# Tuning a minibinder against a YlbF family regulator

The starting design is an 82-residue minibinder with three helices. Its second helix lies along a helical surface of the target, a YlbF family regulator from a Lachnospiraceae bacterium, while the other two add flanking contacts. All structures and outcomes here are predicted from models of the complex, not measured.

Target: MSSIQKSTEDLIESVKSGAAYRRYRKCEKALKKYPGLSEKLDKLRGDIYRLYDGSNSEELLENTEELQRMYQEMHKIPEVNAYLEAETELILQVRNIYRRLVGEVGIEPPDM

Starting design: SDAERLQRYREILDALQEAVDAIPDDNLSERAEAQKAIVSSLILFAMLRVDTGVGASLEDIERDVEGAAKGARVLRELLAAQ

Predicted complex (target, then binder):
Amino acid sequence: MSSIQKSTEDLIESVKSGAAYRRYRKCEKALKKYPGLSEKLDKLRGDIYRLYDGSNSEELLENTEELQRMYQEMHKIPEVNAYLEAETELILQVRNIYRRLVGEVGIEPPDM
Amino acid sequence: SDAERLQRYREILDALQEAVDAIPDDNLSERAEAQKAIVSSLILFAMLRVDTGVGASLEDIERDVEGAAKGARVLRELLAAQ
Repeated sequence: MSSIQKSTEDLIESVKSGAAYRRYRKCEKALKKYPGLSEKLDKLRGDIYRLYDGSNSEELLENTEELQRMYQEMHKIPEVNAYLEAETELILQVRNIYRRLVGEVGIEPPDM
Repeated sequence: SDAERLQRYREILDALQEAVDAIPDDNLSERAEAQKAIVSSLILFAMLRVDTGVGASLEDIERDVEGAAKGARVLRELLAAQ
């Protein structure tokens, strides 16, 4: 096993033993106890990604208003709110690790 | 090239994130608060896709970035209407 491979395995173990990962997995399990809710949240998030295709300004505002209401109602549900917060924290942790690695290694785009 | 397009997308997403994070949380209308949360989510997942490339074509990433930018425009309009 290479030094890099060992260090990578150690980093992964540190993430999985960390508070953010454990909270994310706990919140994920809690949300999955409500299958209809989990499916509704997945559909809402997918609709958010598709919201802005080809719309004019007036249509865009109308489409956004309904999604805003639904998003607010979903956040009133404790299990949804906790899951989304835990997901954000874990994603930010993983992203920070990746971006710090790239920055410290010094990978730069080619000079154009 | 695809690498240059991905780097441009990273820069756009970083700029969007900085602009959204600069918006104070106090005195936001209910719609603006919801839209800020929506846009933050769009940016977060777009960044993850750009950084990892997992399960995403370049067209999927472009669509994510455009969606985040359009969402940010709606947020700016809501703030201006306050």

Each candidate carries one or more binder mutations and is compared with the template, the best design so far.

## R31H

Binder R31, on helix 2, lies against target E65 and hydrogen-bonds to Q68. Can histidine take its place?

Result: The candidate is a poorer predicted binder, with no reliable placement on the target. Histidine may lack the necessary reach and charge.

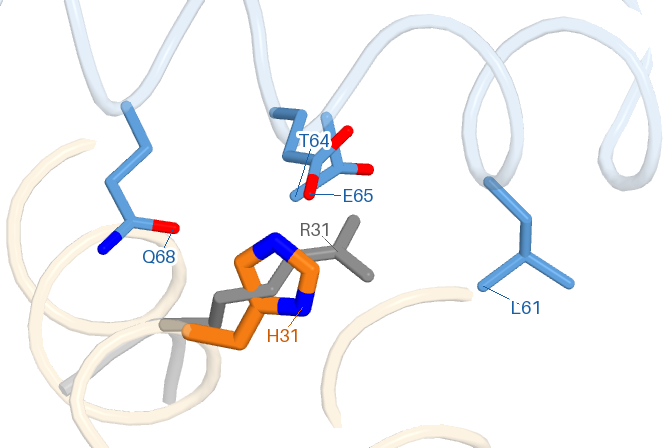
R31H with target E65 and Q68, showing the old side chain in gray, the new in orange and target residues in blue. Throughout, dashed lines are the polar contacts of just the one model drawn; the text goes by what most predictions agree on, which may be fewer bonds.

## E30R

Binder E30 only grazes target Q72. What does reversing its charge do?

Result: The mutation is computed to be unfavorable. The pose is uncertain, and so faint a contact does not explain why.

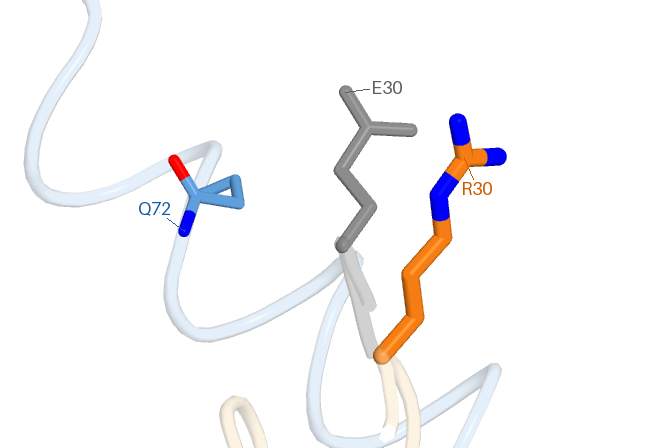
E30R beside target Q72.

## A34H/L44F/R63Q/K70M

Binder A34 touches target Q68, L44 meets target T88, I91 and L92, R63 salt-bridges target D53, and K70 rests on target Y52. What if all four change?

Result: The set is predicted to destabilize the complex. No dependable pose emerges, and no single mutation can be blamed.

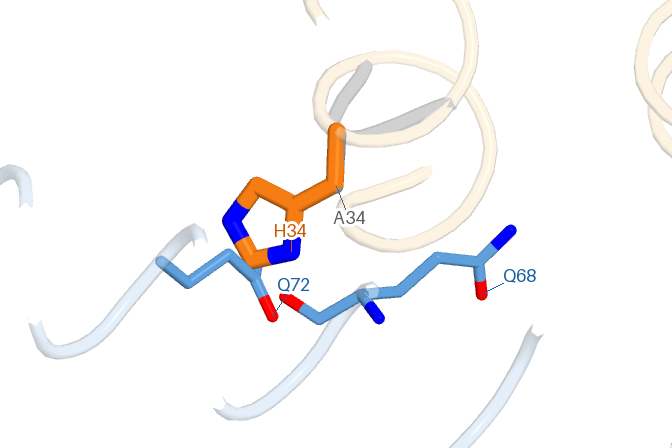
A34H laid onto the template's pose, near target Q68 and Q72.

## A37L

Binder A37 sits against target Y71. How does the larger leucine fare?

Result: The modelled interface improves, making this the template. L37 reaches target H75 as well as Y71, probably covering ring surface that alanine leaves exposed.

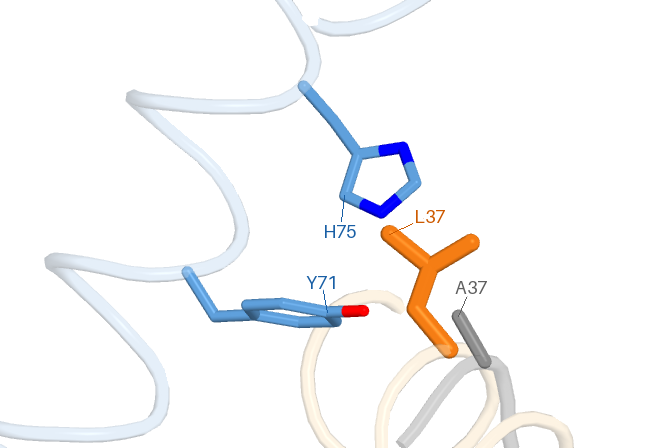
A37L with target Y71 and H75.

## I38T

Binder I38 nestles among target I48, Q68 and Y71. Does threonine suit this spot?

Result: This is a far poorer predicted binder, without a convincing pose. A smaller, polar side chain likely fits these mostly hydrophobic surroundings badly.

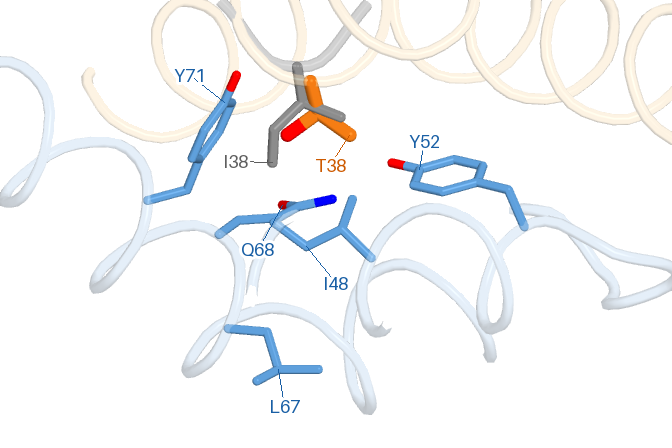
I38T among target I48, Y52, Q68 and Y71.

## M47F/L58V/G67V/V74A

Binder M47 leans on target R95. On helix 3, L58 has no consistent partner, G67 brushes target Y52, and V74 meets target L60 and L61. How do these substitutions combine?

Result: They are computed to be strongly unfavorable. The binder's placement becomes uncertain, and their separate effects are unknown.

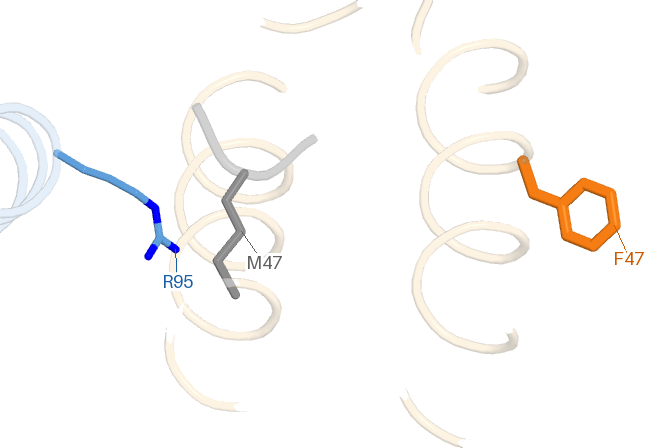
M47F laid onto the template's pose, beside target R95.

## S41Y

Binder S41 makes only glancing contact with target Y71. What happens with tyrosine?

Result: The candidate is a better predicted binder and becomes the template. Y41 fits against target R45, I48 and Y71 and hydrogen-bonds to the R45 backbone. Its ring seems to fill vacant space while its hydroxyl anchors it.

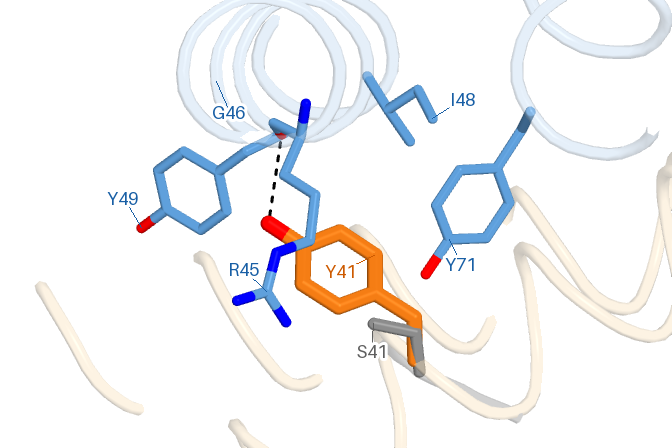
S41Y with target R45, I48 and Y71.

## L37A

Binder L37 now touches target Y71, Q72 and H75. With Y41 installed, what does returning to alanine do?

Result: The modelled interface deteriorates sharply. Of those partners, A37 keeps only Y71, and binder Y41 loses its backbone hydrogen bond. Leucine may support its neighbor as well as cover the target.

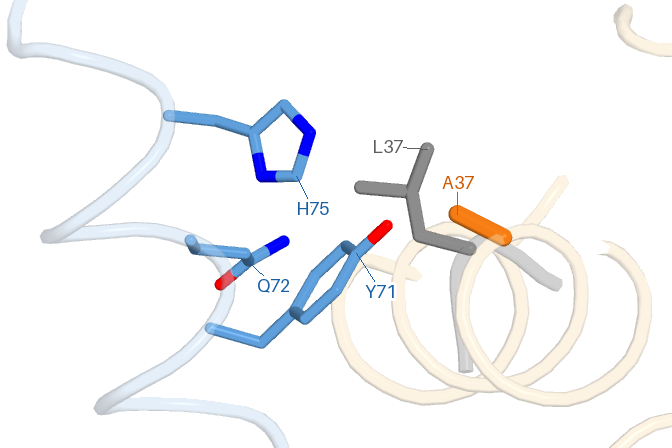
L37A with target Y71, Q72 and H75.

## R31W

Binder R31 still contacts target E65 and Q68. Can tryptophan serve here?

Result: It is predicted to destabilize the complex greatly, leaving no trustworthy pose. Together with R31H, this suggests that a flexible, positive side chain suits the area around target E65 better than a ring.

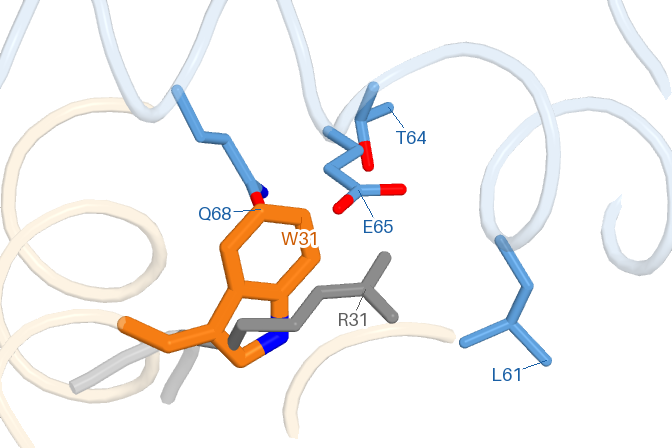
R31W near target E65 and Q68.

## L78S

Binder L78, on helix 3, scarcely reaches target Q68. Does a switch to serine matter?

Result: The candidate is a much poorer predicted binder and cannot be placed reliably. Target contacts do not explain this; leucine might help hold the binder's own helices together.

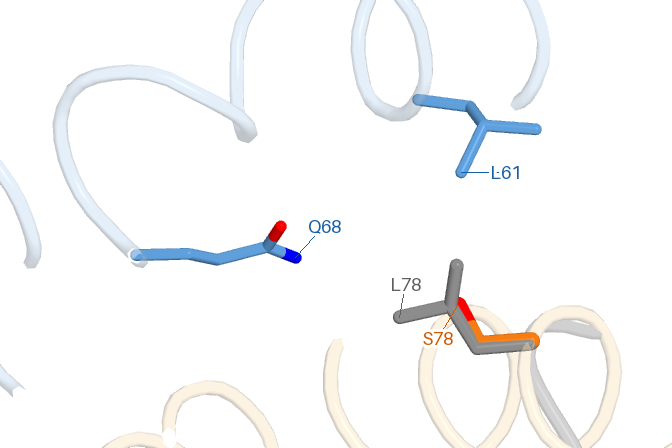
L78S laid onto the template's pose, near target L61 and Q68.

## I38V

Binder I38 contacts target I48, Y52, Q68 and Y71. What about valine, one carbon smaller?

Result: The mutation is computed to be unfavorable. V38 loses target Y71 while keeping the others. With I38T, this suggests that both size and hydrophobicity count.

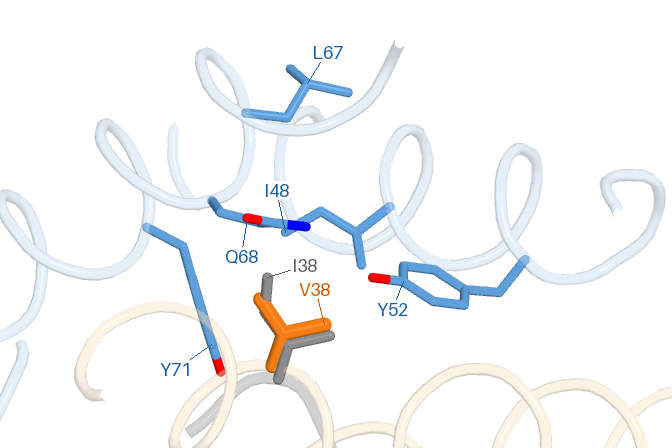
I38V among target I48, Y52, Q68 and Y71.

## L37Y

Binder L37 lies across target Y71, Q72 and H75. How does tyrosine compare?

Result: The modelled interface deteriorates. Y37 keeps the same partners, although binder F45 loses target I91. The contacts give no clear cause.

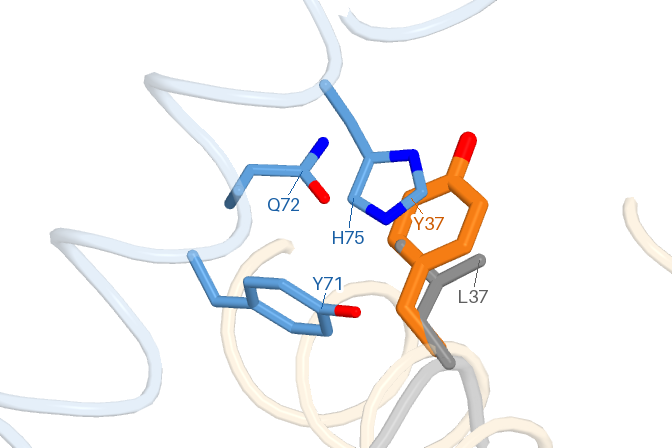
L37Y with target Y71, Q72 and H75.

## L37F

Does phenylalanine, which lacks tyrosine's hydroxyl, suit leucine's place against target Y71, Q72 and H75?

Result: It gives a poorer predicted binder. F37 trades target Q72 and H75 for L84, and binder Y41 loses its backbone hydrogen bond. The ring may crowd its neighbors.

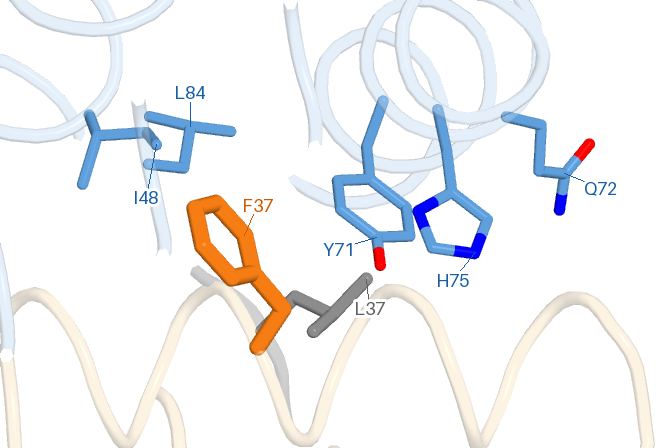
L37F with target Y71, Q72, H75 and L84.

## L37M

What if flexible methionine takes over leucine's contacts with target Y71, Q72 and H75?

Result: The swap is predicted to destabilize the complex, though all those contacts persist. Across the variants at 37, leucine's compact, branched shape appears to fit best.

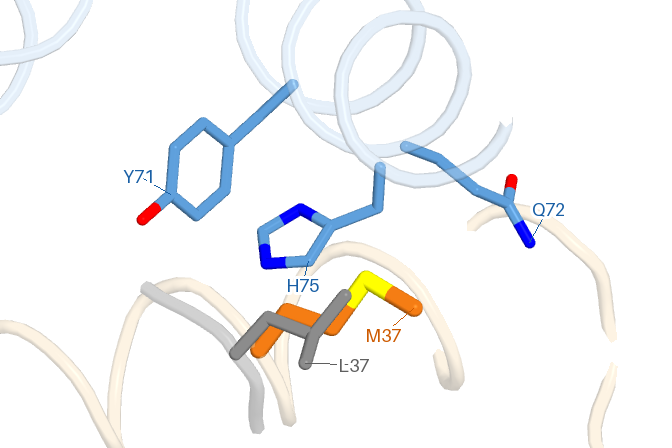
L37M with target Y71, Q72 and H75.

## A34G

Binder A34 presses against target Q68 and Q72. What does removing its methyl group do?

Result: The modelled interface improves greatly, and this becomes the template. G34 hardly touches either residue, but binder Q35 settles against target Q68, and K70 hydrogen-bonds to the backbone of target Y52. Glycine usually costs helix stability, yet here it may let the proteins seat more closely.

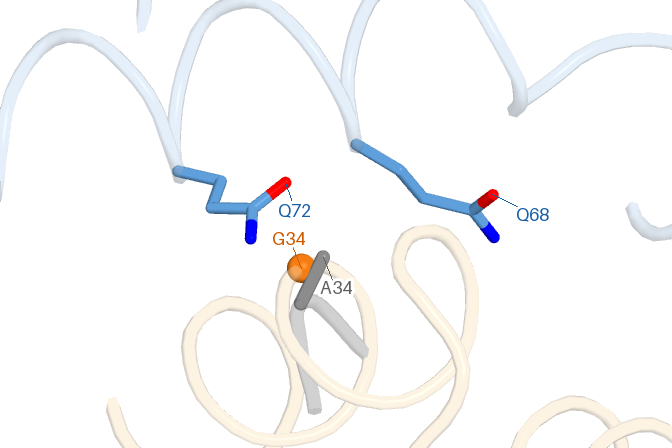
A34G beside target Q68 and Q72.

## Y41Q/L44I/M47R/R63M

Binder Y41 contacts target R45, I48 and Y71, L44 meets target T88, I91 and L92, M47 touches target R95, and R63 pairs with target D53. What follows from replacing them together?

Result: The combination is computed to be highly unfavorable, and the pose shifts. Q41 keeps only target Y71, I44 loses target T88, R47 puts a positive charge beside target R95, and M63 exchanges the salt bridge for contacts with target G54 and S55. Any of these could contribute.

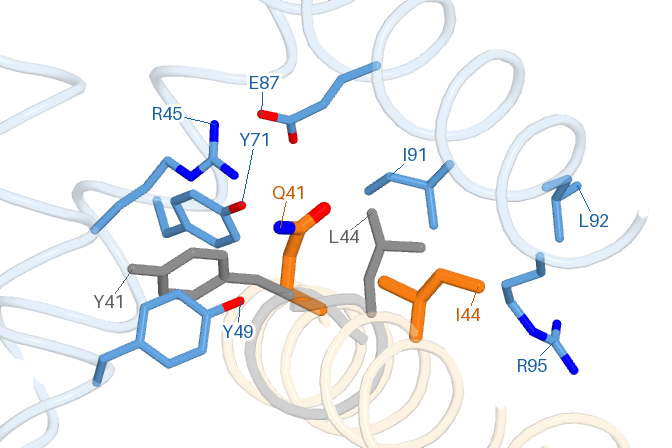
Y41Q and L44I with target R45, Y71, I91 and L92.

## E33A/L44K/M47Q/G71A

Binder E33 hydrogen-bonds to target Q72, L44 meets target T88, I91 and L92, M47 touches target R95, and G71 skims target Y52. What follows from this set?

Result: It is predicted to stabilize the complex and becomes the template. K44 salt-bridges target E87 and hydrogen-bonds to T88, despite the target's positive R45 nearby. Q47 hydrogen-bonds to target R95, while A33 and A71 rest on target Q72 and Y52, respectively. The new polar pairings plausibly help, but none is tested alone.

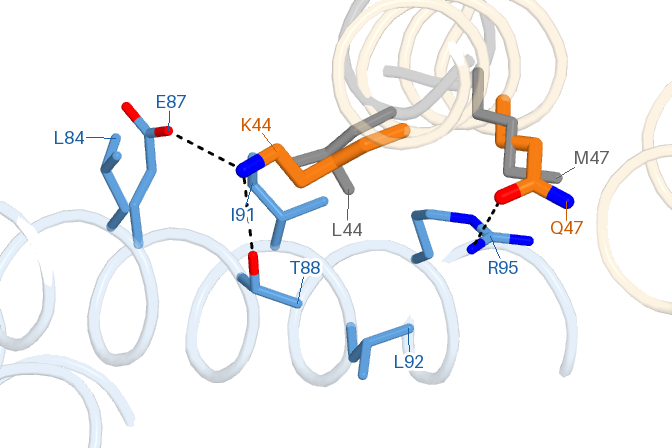
L44K and M47Q with target E87, T88, I91 and R95.

## Q35T/I38Q/R63N/A71V

Binder Q35 hydrogen-bonds to target Y52 and Q68, I38 sits among target I48, Y52, Q68 and Y71, R63 touches target D53, and A71 meets target Y52. How does the interface take these changes?

Result: The candidate is a far poorer predicted binder, with no settled pose. A polar residue at 38 recalls I38T, although the other mutations may share responsibility.

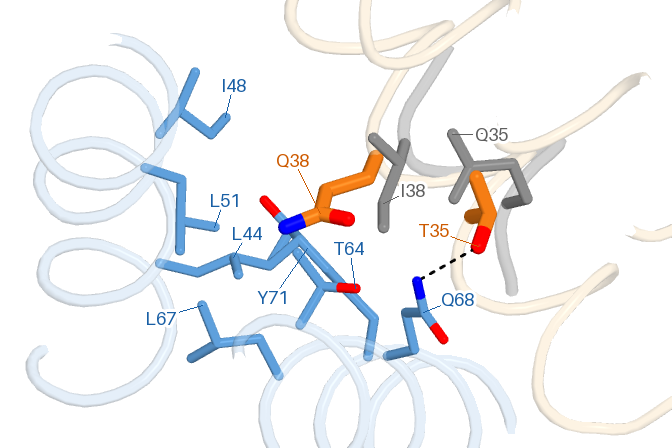
I38Q and Q35T with target I48, Q68 and Y71.

## The final design

The best design carries E33A/A34G/A37L/S41Y/L44K/M47Q/G71A. It is a far better predicted binder than the start, and its interface is modelled with confidence.

Final sequence: SDAERLQRYREILDALQEAVDAIPDDNLSERAAGQKLIVSYLIKFAQLRVDTGVGASLEDIERDVEGAAKAARVLRELLAAQ

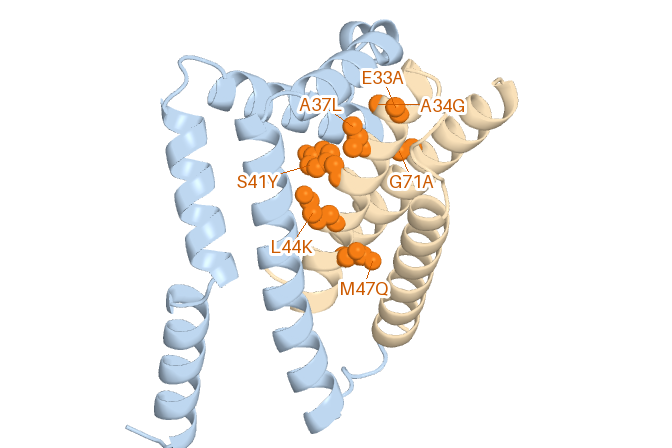
The final complex, with the target pale blue, the binder pale orange and side chains that differ from the start as orange spheres.

## What this target wants

The predictions favor a closely fitted hydrophobic center on binder helix 2, around target I48 and Y71. That means leucine at 37, isoleucine at 38, and a tyrosine at 41 that also reaches the target's backbone. Beside it, they prefer glycine at 34 and arginine at 31, which joins Q35 in hydrogen-bonding to target Q68.

Farther along, the best model pairs binder K44 with target E87, Q47 with target R95, and D51 with target R95 and R99, while F45 and L48 cover target I91. The individual worth of these contacts is untested.

The predictions argue against alanine, methionine or aromatic rings at 37, smaller or polar residues at 38, and rings at 31. They also disfavor arginine at 30 and serine at 78, even though those positions make little contact with the target.